# Designing a minibinder against TsaE

How does a small protein grip a surface that mixes exposed backbone, oily side chains and charges? The target here, the tRNA threonylcarbamoyladenosine biosynthesis protein TsaE from Chloroflexota, offers a strand flanked by loops and a helical patch. Polar groups that give up water there need new partners.

Target sequence: MHTSVTHPYAVETHSAAETQALGHQLGSLVQAGHIIALRGDLGAGKTTFTQGLAAGMGITARVTSPTFTLVNEYQGRGGLQLIHVDVYRLADTAPELDAATFGLEEILDSAGEPTSLSGQASGAVVVIEWADRVAGMLTDDHLAVNLEATGDSPDHRRIVLTAHGPHSAALLQALAQRVPSLRPQIG

Starting 66-residue binder: MTLEEEAFAFLERELRAHPPDADQRMIAKKPAGDYIAFVRAEYTLDRRTGDASLEIESIPLRPRPR

Structure prediction before any mutation:
Amino acid sequence: MHTSVTHPYAVETHSAAETQALGHQLGSLVQAGHIIALRGDLGAGKTTFTQGLAAGMGITARVTSPTFTLVNEYQGRGGLQLIHVDVYRLADTAPELDAATFGLEEILDSAGEPTSLSGQASGAVVVIEWADRVAGMLTDDHLAVNLEATGDSPDHRRIVLTAHGPHSAALLQALAQRVPSLRPQIG
Amino acid sequence: MTLEEEAFAFLERELRAHPPDADQRMIAKKPAGDYIAFVRAEYTLDRRTGDASLEIESIPLRPRPR
């Protein structure tokens, strides 16, 4: 069967700045309802990528990995919001139960809906760091981004993007048109 | 002292040390013994006066699984 499978795309980045620039390109393309699921070990560049994505959305507020918060909401261009979720600190025994308790399912299900969070919301983009911890809660339509340290230098990354569902597939194709080094992964 | 009051005091202290530079909504976690406590918070900044306010709302406690 060779008709409906979305191929992964991959790119290598050679510095934190290049990883942030890839995030920036994605952030310039995201729309309400896009769910971005980040995977990778500690130090793999998830927060660097998220900072780029936020900048590409026009967010001028400081975006950091919080030490005590799990969810931060930021206002971007045109009323589009970024909901930044970091589930690293959830309990290992039942991270999806913890996430359900603070309302992650509602956040994911309502991201595409216009909301009046501050009176002028145009929906949200959700970025989840450590998404493997809550894999069973991810929506059918999401973009998975896997960041892996590779090669001989400390800032070298292989970044693999896999679209699940049609909205994420269109987003990934638009990104690939902007980033020539992002290419279909063979095999 | 209630879990809500402890969460408010903790979050207020953290936000005072690292104040947001814009209005911000957030969800924070605070351990509460054998329970996990979450609060939803809204930080509002009046740019004309520099005054800030913080409102919090508890999310119901859930026992940790054993």

All structures are predicted, and every binding outcome is computed from them rather than measured. Each round tests a binder substitution against the current lead, initially the starting design.

## Round 1: Arg25Pro

Q: Arg25, in the binder's first strand, pairs backbones with target Glu73 and hydrogen-bonds to the backbone of target Leu117. Is predicted binding lost with Arg25Pro?

A: Yes, it declines, and no reliable pose emerges. Proline lacks an amide hydrogen, which probably disrupts strand pairing.

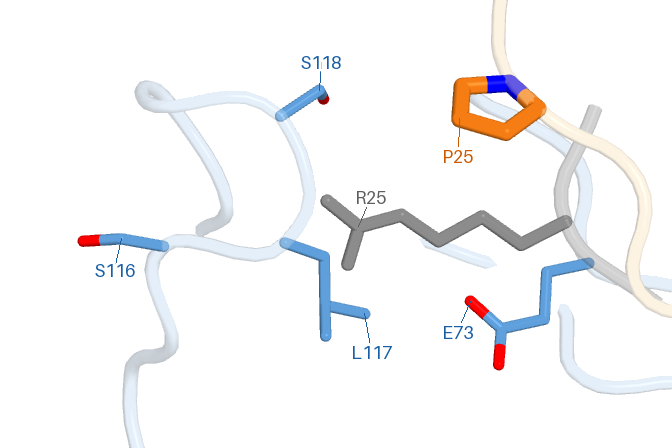
Arg25Pro near target Glu73 and Leu117, with the old side chain gray, the new one orange and target residues blue. In every panel, a dashed line is a polar contact in that particular model; the text follows the consensus of the predictions, so the two can differ.

## Round 2: Ile27Leu

Q: Ile27, on the same strand, bonds to the backbone of target Leu70 and Val71 and nestles against Val71 and Phe102. Keep, cut or indifferent on Ile27Leu?

A: Cut; predicted binding worsens, and the binder's placement becomes uncertain. Isoleucine's particular shape may matter here.

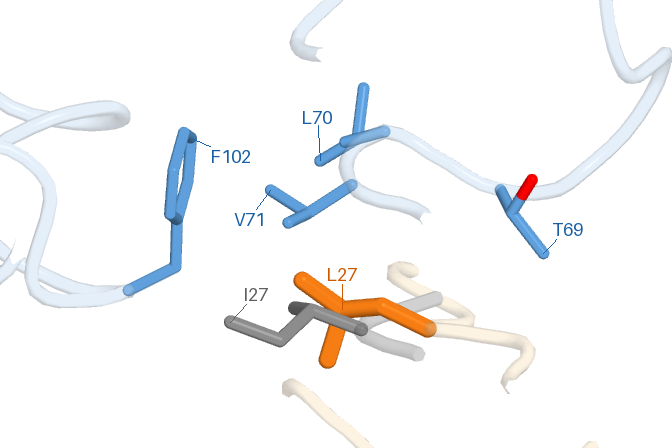
Ile27Leu beside target Leu70, Val71 and Phe102.

## Round 3: Arg62Lys

Q: The binder's loop residue Arg62 rests against target Thr101. Does Arg62Lys improve the modelled fit?

A: No, predicted binding worsens, with no dependable pose to explain why. Retaining the positive charge is apparently not enough.

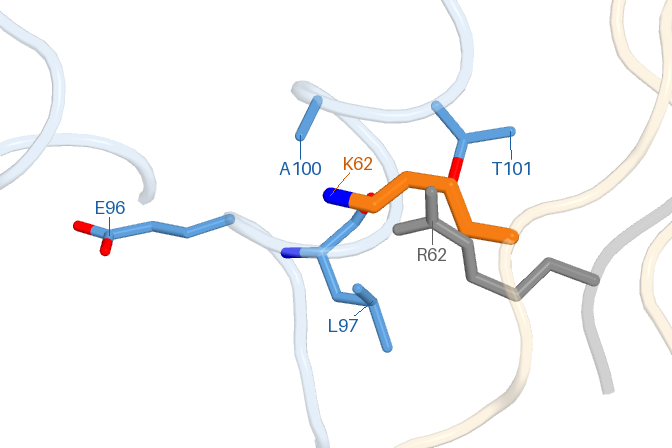
Arg62Lys near target Leu97 and Thr101.

## Round 4: Phe38Met

Q: Phe38, in the binder's second strand, touches target Leu70, Asp98, Thr101 and Phe102. Is predicted binding better after Phe38Met?

A: No, it's worse, and the docking is unresolved. Flexible methionine probably fills this patch less well than a flat ring.

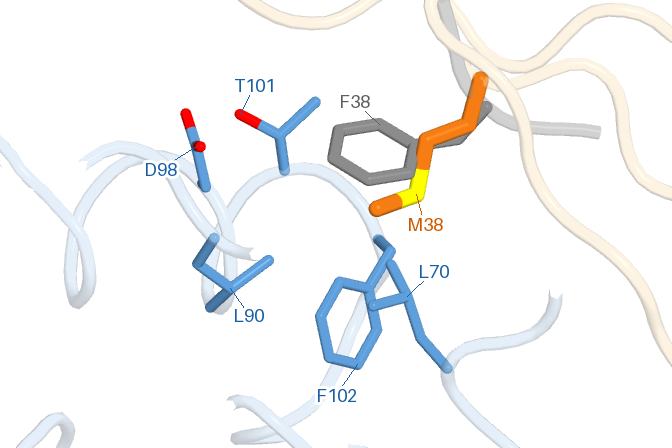
Phe38Met among target Leu70, Asp98, Thr101 and Phe102.

## Round 5: Arg40Glu

Q: Arg40, also in the second strand, has no stable target contact. How would you characterise the effect of Arg40Glu?

A: Strongly favourable: predicted binding improves greatly, making this the current lead. Glu40 has no stable contact either, but binder Arg62 gains a salt bridge with target Asp98. The charge reversal may act indirectly, repositioning nearby binder side chains.

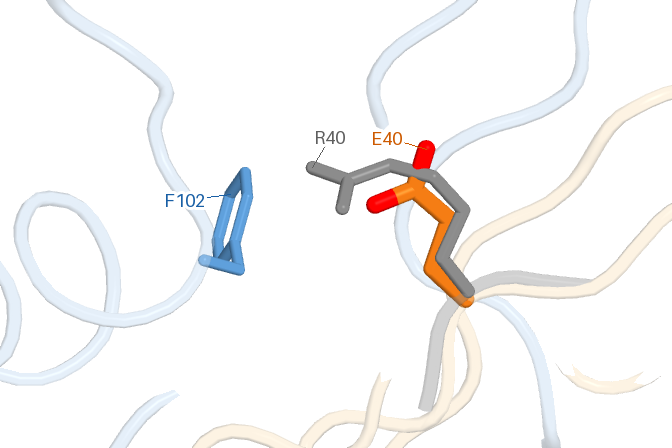
Arg40Glu with target Phe102.

## Round 6: Arg62Ser

Q: Binder Arg62 now lies against target Leu97 and forms that salt bridge with Asp98. Is predicted binding impaired by Arg62Ser?

A: Not at all; it's enhanced, and the substitution is kept. Ser62 hydrogen-bonds to Asp98, while binder Lys29 loses its own salt bridge there. A small polar group may suit this loop better than long, mobile arginine or lysine.

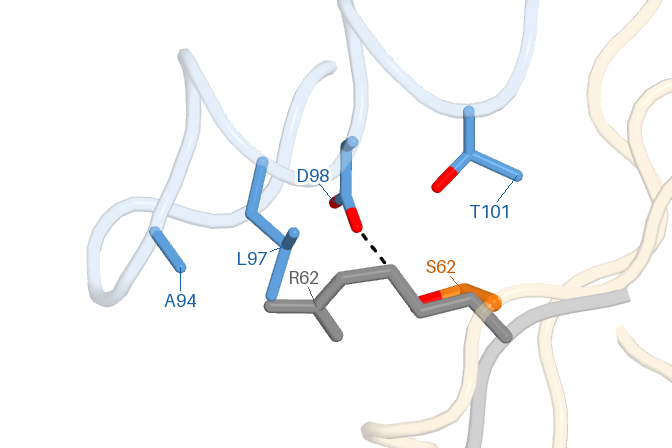
Arg62Ser near target Leu97, Asp98 and Thr101.

## Round 7: Asp21Glu

Q: Asp21, in a binder loop, touches target Ala61 and Arg62 and hydrogen-bonds to the latter's backbone. Is predicted binding lost with Asp21Glu?

A: Yes, it declines steeply. Glu21 keeps the hydrogen bond but leaves Ala61, and binder Ala28 shifts from target Phe68 to Thr69. The extra methylene may nudge the binder out of position.

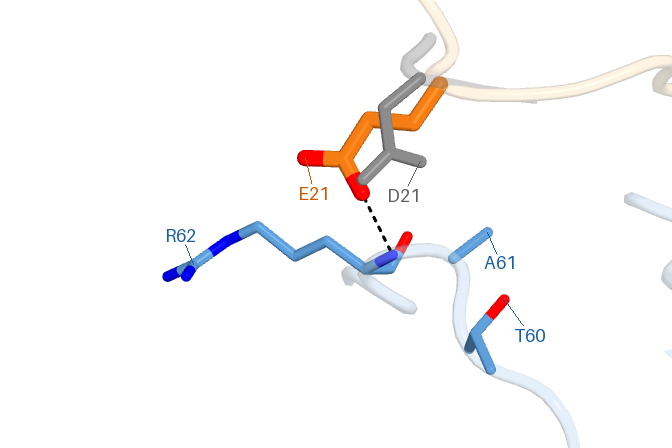
Asp21Glu beside target Ala61 and Arg62.

## Round 8: Gln24Arg

Q: Gln24, in the binder's first strand, contacts target Asn72 and Tyr74, hydrogen-bonding to Asn72. What is your call on Gln24Arg?

A: Keep; predicted binding improves, giving a new lead. Arg24 touches both residues but loses the hydrogen bond. Its long, cationic side chain may sit well against the tyrosine ring, though the contacts don't establish this.

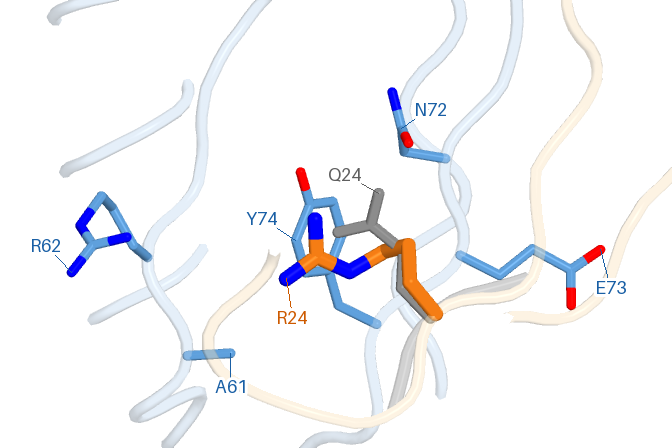
Gln24Arg beside target Asn72 and Tyr74.

## Round 9: Lys29Met

Q: Lys29, further along that strand, pairs backbones with target Phe68, touches Leu70 and Arg89, and hydrogen-bonds to Arg89's backbone. Does Lys29Met improve complementarity?

A: Yes, predicted binding improves, and Met29 joins the current lead. Pairing and packing here survive, although the bond to Arg89 goes and binder Met26 leaves target Thr69. Methionine plausibly suits Leu70 while removing a positive charge beside Arg89.

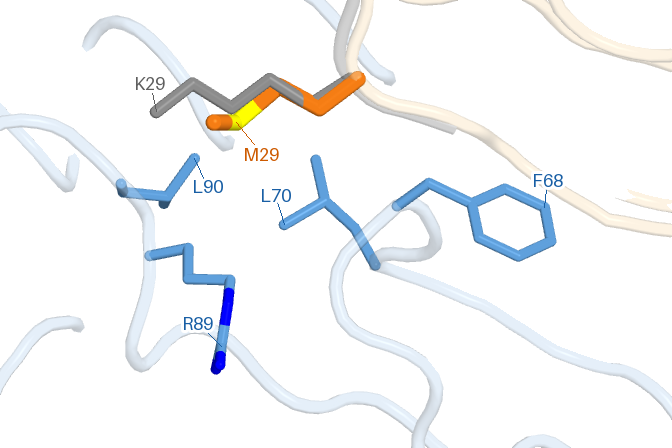
Lys29Met among target Phe68, Leu70 and Arg89.

## Round 10: Pro63Leu

Q: The binder's loop residue Pro63 leans on target Leu97. Is predicted binding better after Pro63Leu, or not?

A: Not better; it's about the same, so proline stays. Leu63 finds no lasting contact, but binder Ser62 gains hydrogen bonds to target Asp98 and Thr101, and binder Met26 regains target Thr69. These changes may offset one another.

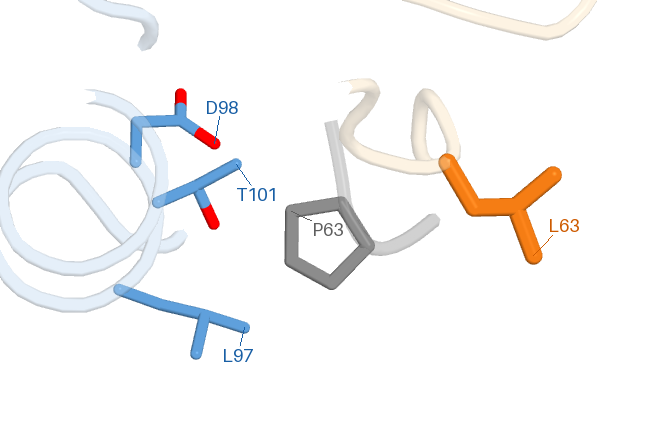
Pro63Leu near target Leu97, Asp98 and Thr101.

## Round 11: Leu15Gln

Q: Leu15, in the binder's helix, sits against target Phe68. What is the effect of Leu15Gln?

A: Unfavourable: predicted binding suffers. Both Gln15 and binder Leu11 lose touch with Phe68, suggesting that a polar side chain loosens the oily cluster around this ring.

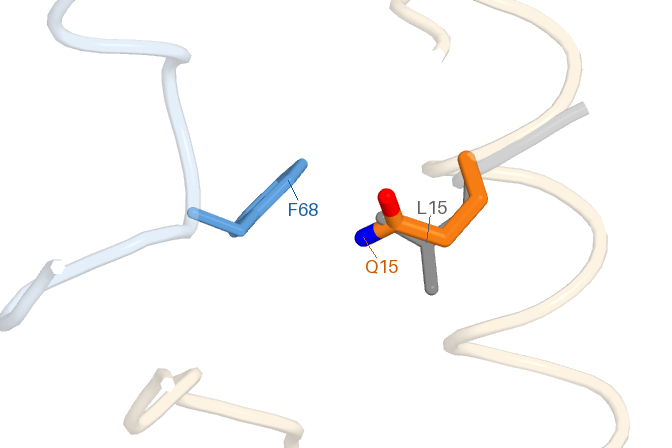
Leu15Gln beside target Phe68.

## Round 12: Leu61Ala

Q: Leu61, in a binder loop, only grazes target Thr101. Is predicted binding impaired by Leu61Ala?

A: Yes, severely. Ala61 makes no stable contact. Binder Pro63 leaves target Leu97 and binder Ala28 trades target Phe68 for Thr69, while binder Met26 and Ile59 pick up target Thr69 and Phe102, respectively. Leucine's bulk may brace the binder's own structure.

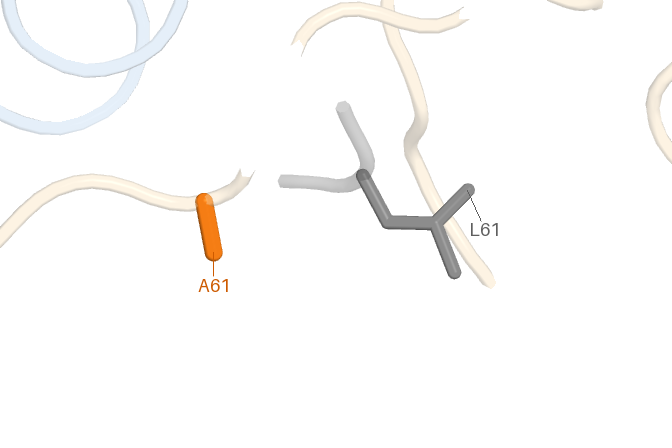
Leu61Ala, with no target residue close enough to be drawn.

## Round 13: Leu15Asp

Q: Binder Leu15 still rests on target Phe68. Is predicted binding lost with Leu15Asp?

A: Yes, it falls sharply. Asp15 does not hold the contact, and a charge is probably even less welcome beside the ring than glutamine's neutral amide.

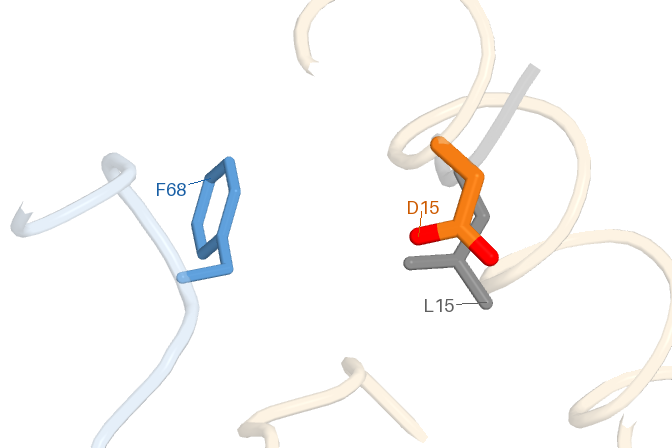
Leu15Asp beside target Phe68.

## Round 14: Arg24Tyr

Q: Binder Arg24 lies along target Asn72 and Tyr74. Keep, cut or indifferent on Arg24Tyr?

A: Cut; predicted binding worsens greatly, leaving no trustworthy pose. A rigid ring may not fit where flexible glutamine and arginine do.

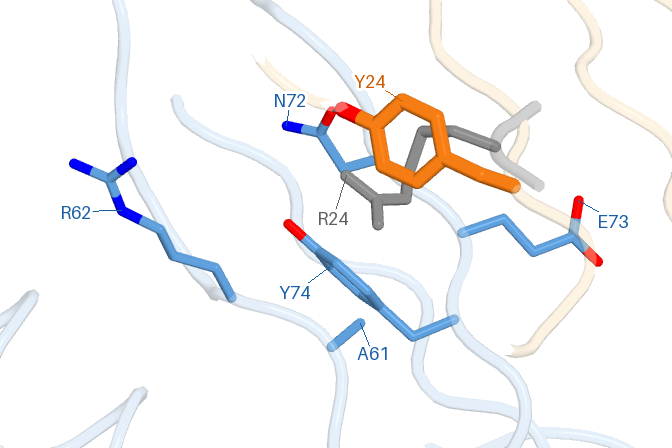
Arg24Tyr near target Asn72 and Tyr74.

## Round 15: Ile27Thr

Q: Binder Ile27 retains its strand pairing and its contacts with target Val71 and Phe102. Does Ile27Thr improve the modelled fit?

A: No, predicted binding is far worse, and the pose is uncertain. Threonine keeps the β-branch but is smaller and polar, whereas leucine keeps the oiliness but branches differently. The site appears to need both features.

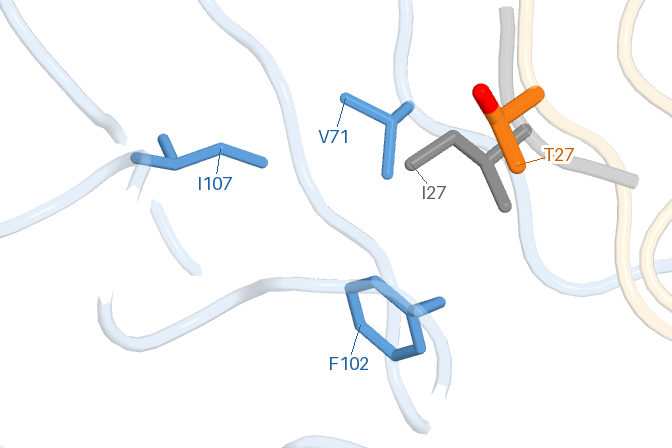
Ile27Thr near target Val71 and Phe102.

## Round 16: Arg25Tyr

Q: Binder Arg25 pairs backbones with target Glu73 and lies against it. Is predicted binding better after Arg25Tyr?

A: No, it's much worse, with no convincing placement. Unlike proline, tyrosine can still pair, so the side chain probably matters too. Both replacements remove a positive charge near Glu73.

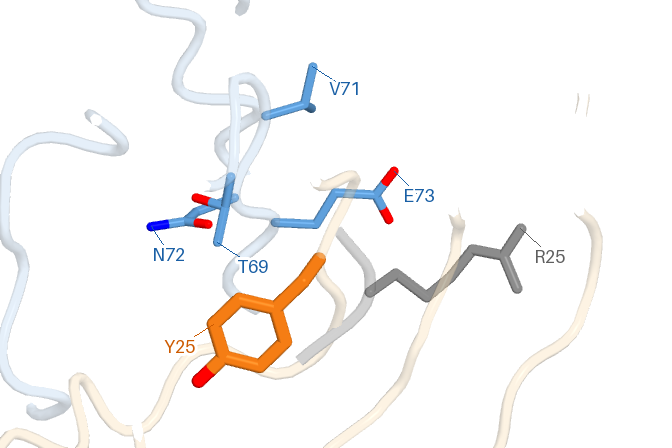
Arg25Tyr near target Val71, Asn72 and Glu73.

## What this target wants

The best design overall carries Arg40Glu, Arg62Ser, Gln24Arg and Lys29Met. It is predicted to bind far better than the start, through a confidently modelled interface.

Final sequence: MTLEEEAFAFLERELRAHPPDADRRMIAMKPAGDYIAFVEAEYTLDRRTGDASLEIESIPLSPRPR

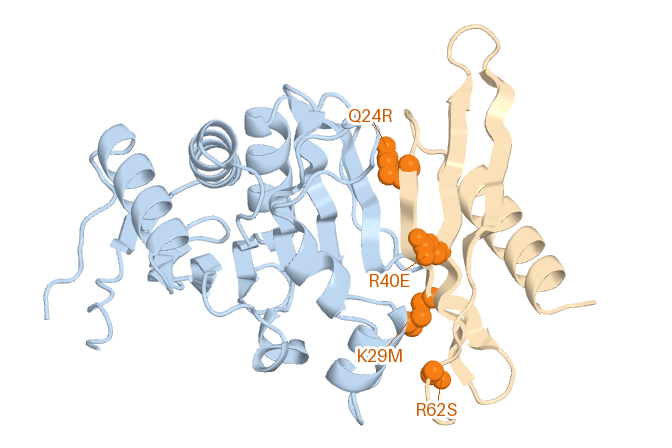
The final complex, with the target pale blue, the binder pale orange and side chains that differ from the start as orange spheres.

The predictions favour a binder strand that pairs with the target's backbone from Phe68 to Glu73. Along it, they prefer arginine at 24 and 25, isoleucine at 27 and methionine at 29. They also favour binder Phe38 against target Leu70 and Phe102, and oily Leu15 joining binder Phe10, Leu11 and Glu14 around target Phe68.

Around this core, the preferred binder residues are short Asp21, small polar Ser62, and two with little direct contact, acidic Glu40 and bulky Leu61. Position 63 tolerates proline or leucine.

The predictions argue against proline at 25, tyrosine at 24 or 25, polar residues at 15 or 27, and trimming Leu61. Even conservative substitutions at 21, 27 and 38 are predicted to cost binding.